# Fitting a small helical binder to FliT

The flagellar protein FliT, from Pseudomonadaceae, poses a problem of mixed chemistry. Its helices present leucines, valines and a tyrosine, bordered by acidic and basic side chains. A partner has to cover the oily surface while accommodating the charges around it.

The target sequence: MSISALRFEELGRALREALTRQEWDAIAELDVQVSALLGEAAADEAGVDQVLRQQLEDLVHLYAQLQQDSRAERERLTLELTRLNQSKQAASAYKPLD

The starting binder, a 68-residue minibinder: PPSPGEASAEERKEVKELIEKIKDLRRPIAKEKAFADWLIARHFNGAKVTEEDLQRADDEIDAEIDAE

Predicted complex (target, then binder):
Amino acid sequence: MSISALRFEELGRALREALTRQEWDAIAELDVQVSALLGEAAADEAGVDQVLRQQLEDLVHLYAQLQQDSRAERERLTLELTRLNQSKQAASAYKPLD
Amino acid sequence: PPSPGEASAEERKEVKELIEKIKDLRRPIAKEKAFADWLIARHFNGAKVTEEDLQRADDEIDAEIDAE
């Protein structure tokens, strides 16, 4: 197993744990580390092996899940903020205008 | 005897493609975070959020992320 494959495995595990806990700040920090490691792996052709390929495949699936969960979180926020705006508007209609 | 342990040209290509795929997936994730941050900021500033504002913010965030 290459050093890159081990590092990707560790980052993938940390990302999955952060996603389970809905820790979006931690996810953002781990994503930066993934970006740096991707750059290192792209530059290191000698470190390519089948284990690295498998870890990158696993990471693709994790990032696809992250994309879906990120979209779901944004949708949740949109609905929550729309509901709050409607409540504010209704309250203004009943109160004297300022 | 067969070459030991060295990645084939096909394996190197597959790894490069996987790296690019992850980079591509990172862009929509960054977009969703930027949009969520934009929504929260609009709410705290008391601004109304209309469907036109959402579409305009979506387009502007895409342009900013693509410009990187």

Nothing here is measured in a lab: every structure and every outcome is a computed prediction. A script picks the edits, and each design is compared with the incumbent, the best design so far.

## The hydrophobic middle and its outskirts

The binder's L25 rests on the target's V60 and Y63, and its L39 on the target's T78 and L81. What happens to predicted binding with L25→F and L39→V? It gets much weaker, and no reliable complex emerges. Added bulk at one site or lost reach at the other could be responsible.

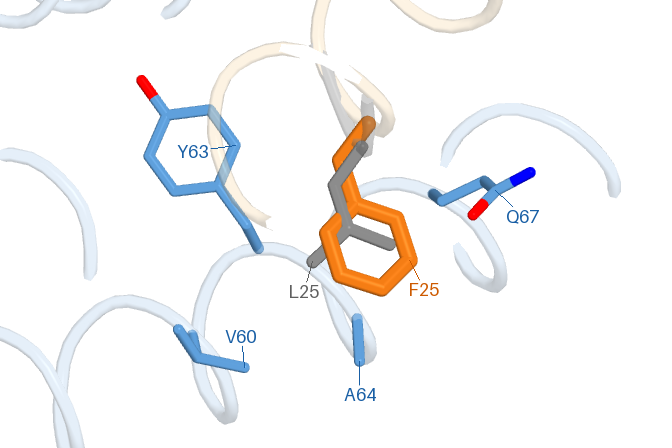
L25→F by the target's V60, Y63, A64 and Q67, with the old side chain gray, the new one orange and target residues blue. The close-ups each come from a single predicted structure, whose polar contacts are dashed; the text follows the consensus of the predictions, so the two can differ.

The binder's F35 lies against the target's R74, while its loop residue K48 grazes the target's N85 and Q89. Do F35→Y and K48→L strengthen the modelled hold? No, it stays roughly where it is. Tyrosine keeps the R74 contact and leucine settles against N85 and Q89, but the binder's L39 leaves the target's L81, perhaps offsetting any gain.

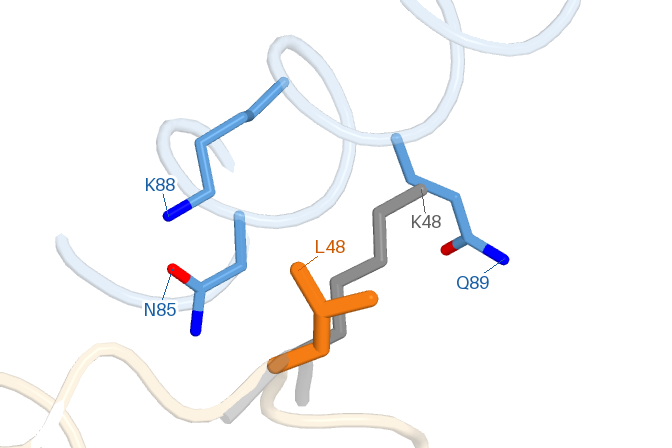
K48→L by the target's N85, K88 and Q89.

The binder's I22 nestles among the target's L38, L59, V60 and Y63. Its R26 touches the target's S35 and Y63 and forms a salt bridge, a pairing of opposite charges, with D31. Would I22→F with R26→E improve our hit? No, the prediction is a large setback, with no credible pose. The ring may crowd an enclosed site, and glutamate may repel D31.

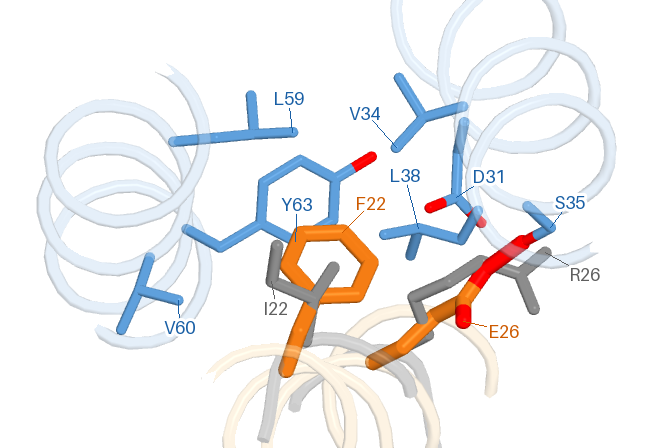
I22→F and R26→E among the target's D31, S35, L38, L59, V60 and Y63.

## Along the binder's long helix

The binder's K16 has no lasting target contact, and its P28 touches the target's Q67. What do K16→R and P28→K do to computed binding? It improves, and this design becomes the incumbent. R16 bridges to the target's E45, while K28 keeps the Q67 contact and the binder's L25 gains one. The new charge pair may help, as may removing proline, which lacks the backbone hydrogen a regular helix needs.

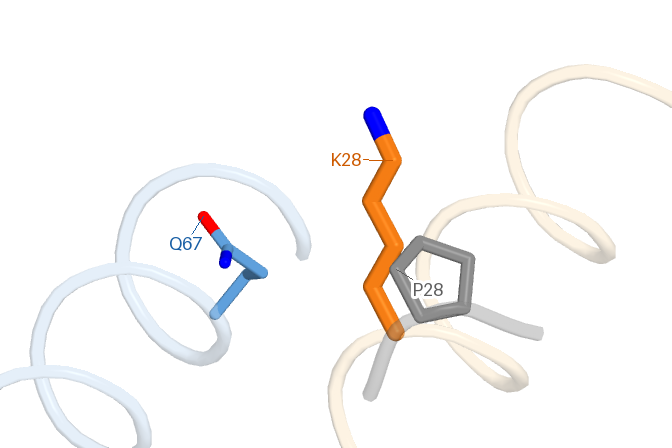
P28→K by the target's Q67.

The binder's R26 now hydrogen-bonds to the target's S35 besides meeting D31 and Y63, and its I29 sits on the target's Y63, L66 and Q67. Do R26→A and I29→F tighten the predicted grip? No, it barely moves. Alanine keeps only Y63, while the ring reaches the target's W24, I27, A28, D31, L66 and S70. The binder's K33 also pairs with the target's D25. These gains plausibly offset the lost bridge.

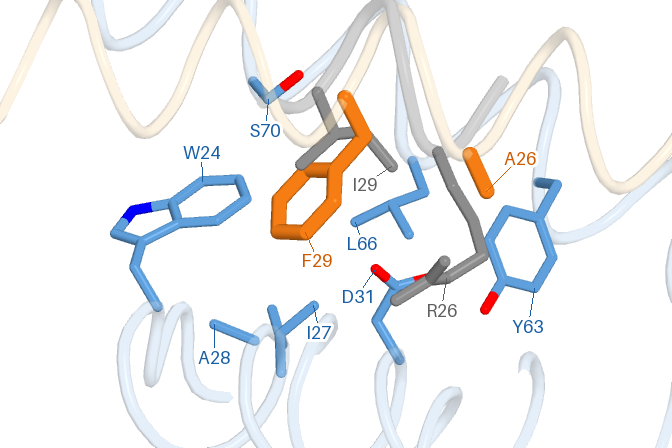
I29→F and R26→A by the target's W24, I27, A28, D31, Y63, L66 and S70.

The binder's E11 brushes the target's V48, and its L25 lies across the target's Y63, A64 and Q67. Would E11→D with L25→F be an upgrade? No, it is modelled as a lateral change, and both positions keep their partners. Phenylalanine fits here, which casts suspicion on L39→V in the earlier collapse, although the background has since changed.

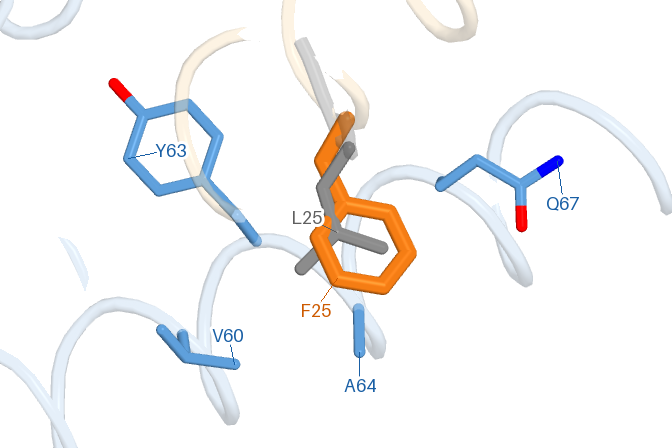
L25→F by the target's V60, Y63, A64 and Q67.

## Charge pairs and neighboring packing

The binder's E32 touches the target's S70 and bridges to both R71 and R74, while its R26 pairs with the target's D31. What happens to predicted binding with R26→L and E32→Y? It falls sharply. Both replacements still touch the old partners, but neither carries a charge, so packing probably cannot make up for the missing salt bridges.

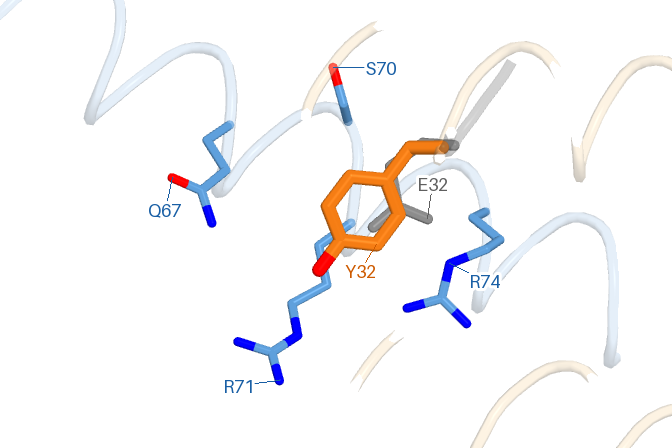
E32→Y by the target's Q67, S70, R71 and R74.

The binder's E14 pairs with the target's R53, and its L25 covers the target's Y63, A64 and Q67. Do E14→I and L25→V strengthen computed binding? No, it stays about level. Isoleucine touches R53 without the bridge, and valine gives up A64. Neither lost interaction appears essential.

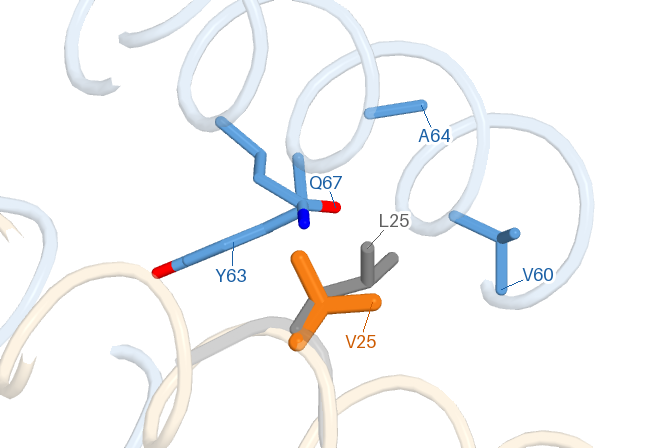
L25→V by the target's V60, Y63, A64 and Q67.

Would R26→I and F35→D, at the binder positions facing the target's D31 and R74 respectively, improve our hit? No, a setback is predicted. I26 touches the target's V34 and Y63 but abandons D31. D35 meets R74 without forming a salt bridge, and the binder's D58 loses its own bridge to that arginine. An acid placed near a base evidently need not pair with it.

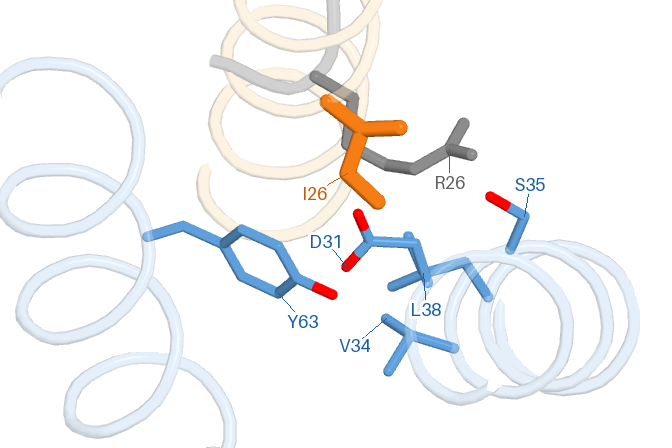
R26→I by the target's D31, V34, S35, L38 and Y63.

The binder's I19 covers the target's L38, A41 and A42, while its E32 holds the target's R71 and R74. How does modelled binding respond to I19→A and E32→T? It gets much weaker. Alanine only skims L38, threonine makes neither bridge, and the binder's R12 and R16 lose the target's E45. The likely cost is spread over both packing and charge pairing.

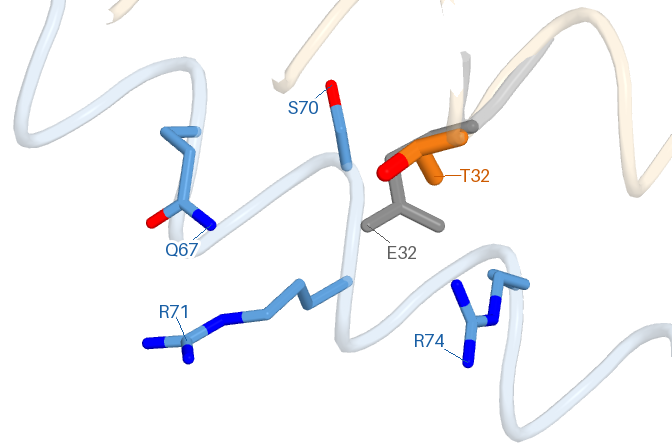
E32→T by the target's Q67, S70, R71 and R74.

The binder's E32 and F35 both meet the target's R74, with E32 also reaching S70 and R71. Do E32→A and F35→I firm up the predicted hold? No, it weakens. Isoleucine still touches R74, but alanine retains only S70, making the lost bridges the likelier cause.

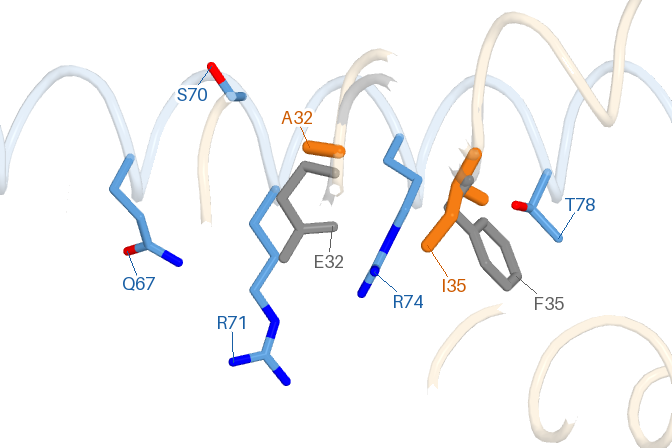
E32→A and F35→I by the target's Q67, S70, R71, R74 and T78.

Would R26→F and E32→A, replacing the binder's partners for the target's D31, R71 and R74, make a better design? No, the computed setback is large, and the binder finds no dependable placement. As with the leucine and tyrosine pair, removing both charges may leave too little to position the helix.

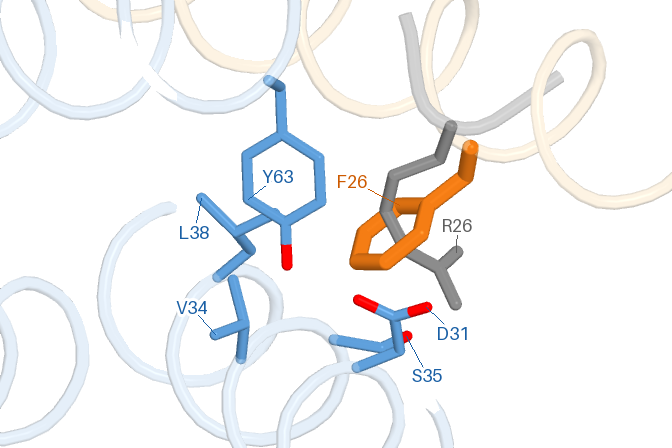
R26→F by the target's D31, V34, S35, L38 and Y63.

## The flanks of the interface

The binder's E11 only grazes the target's V48, and its F35 leans on the target's R74. What happens to predicted binding with E11→H and F35→A? It improves, giving a new incumbent. Histidine still grazes V48 and alanine still touches R74, while a few contacts vanish, including the bridge from the binder's R16 to the target's E45. The contacts do not explain the gain, and neither edit can claim it alone.

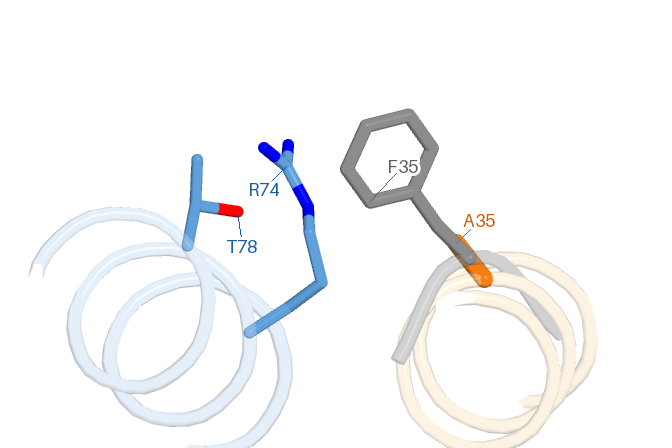
F35→A by the target's R74 and T78.

The binder's H43 rests on the target's L81, and its E32 bridges to the target's R71 and R74. Do E32→D and H43→I strengthen modelled binding? No, it gets weaker. Aspartate keeps both bridges and isoleucine adds the target's E80, so the contacts offer no clear reason.

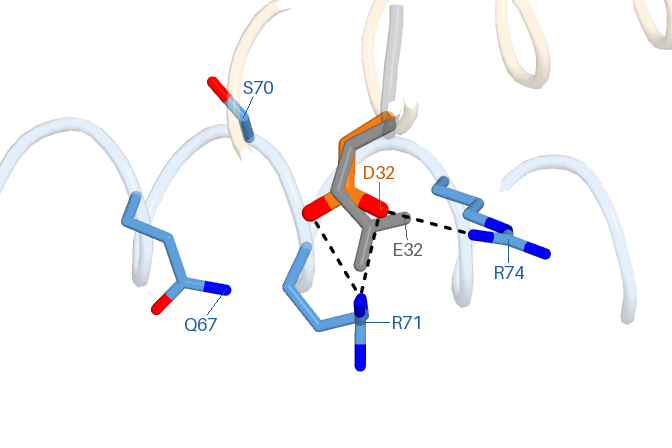
E32→D by the target's Q67, S70, R71 and R74.

Would H43→I, at the binder's contact with the target's L81, improve our hit alongside A47→G, in a binder loop with no stable target contact? No, this is a predicted setback. I43 reaches the target's L81 and L84, but the binder's K28 loses the target's Q67. Isoleucine at 43 now appears in two weaker designs, though glycine could also loosen the loop.

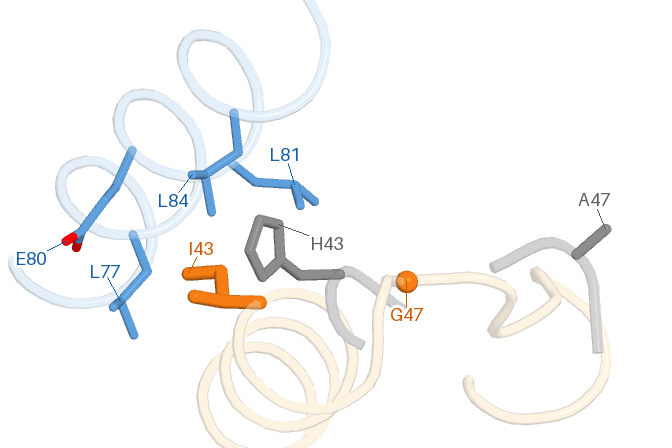
H43→I and A47→G by the target's L77, E80, L81 and L84, with the old binder laid onto the new pose.

The binder's S3 makes no sustained target contact, while its E32 engages the target's S70, R71 and R74. What do S3→P and E32→D do to computed binding? It weakens. P3 stays clear of the target, and aspartate bridges only to R74. Being one carbon shorter than glutamate, it may hold both arginines less readily, even when it reaches them as it does alongside H43→I.

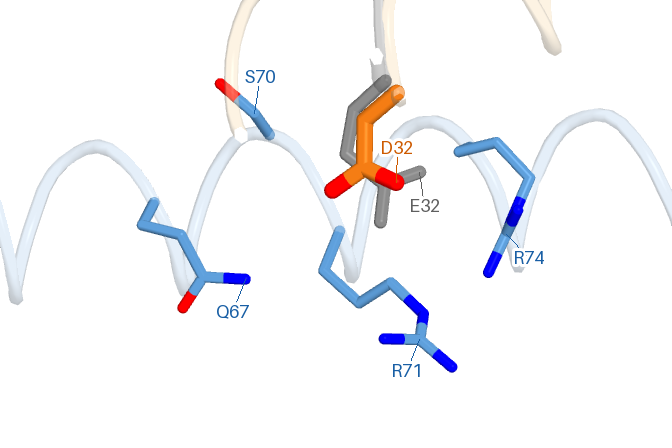
E32→D by the target's Q67, S70, R71 and R74.

The binder's I19 spans the target's L38, A41 and A42, and its R26 meets the target's D31, S35 and Y63. Do I19→V and R26→Y strengthen the predicted hold? No, it becomes far weaker. Valine keeps only L38, and tyrosine touches D31 and Y63 without a salt bridge. Either loss could contribute.

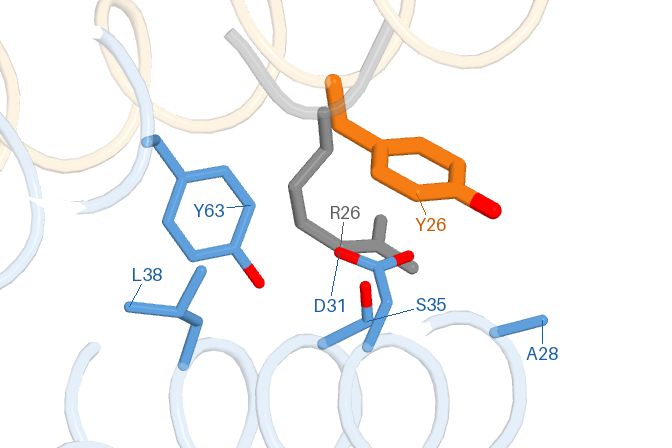
R26→Y by the target's A28, D31, S35, L38 and Y63.

## What FliT wants from a binder

The best design carries K16→R, P28→K, E11→H and F35→A. It is predicted to bind far better than the start, with a confidently modelled interface.

Its sequence: PPSPGEASAEHRKEVRELIEKIKDLRRKIAKEKAAADWLIARHFNGAKVTEEDLQRADDEIDAEIDAE

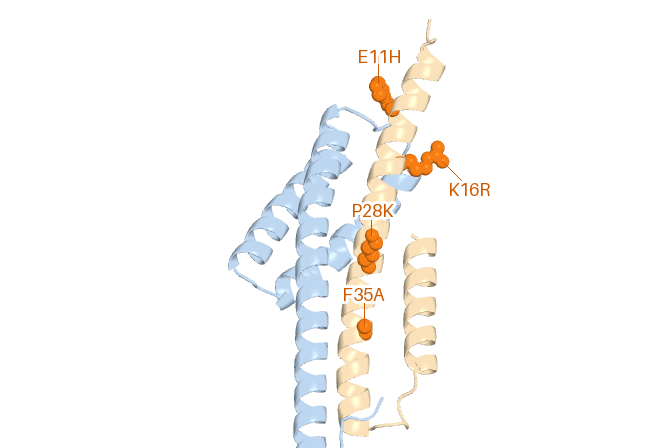
The final complex, with the target pale blue, the binder pale orange and side chains that differ from the start as orange spheres.

The predictions favor one long helix with an aliphatic stripe, made of the binder's V15, L18, I19, I22, L25, I29 and L39. Keep isoleucine at 19 and 22, around the target's L38, and leucine at 39. Designs that shrink 19 or 39, or enlarge 22, fare much worse, though always with a second edit. Position 25 is more forgiving, accepting valine and, in one background, phenylalanine.

Among the charges, the best-supported choice is glutamate at binder position 32, facing the target's R71 and R74. Every design that replaces it falls back, even with aspartate. Arginine is favored at 26, opposite the target's D31, and the only design to lose it without penalty pairs alanine there with phenylalanine at 29. Above all, avoid removing both charges together.

On the binder's flanks, the predictions favor arginine at 16 with lysine in place of proline at 28, and histidine at 11 with alanine at 35, each supported only as a pair. They also lean toward keeping histidine at 43, where isoleucine touches more of the target without any predicted benefit.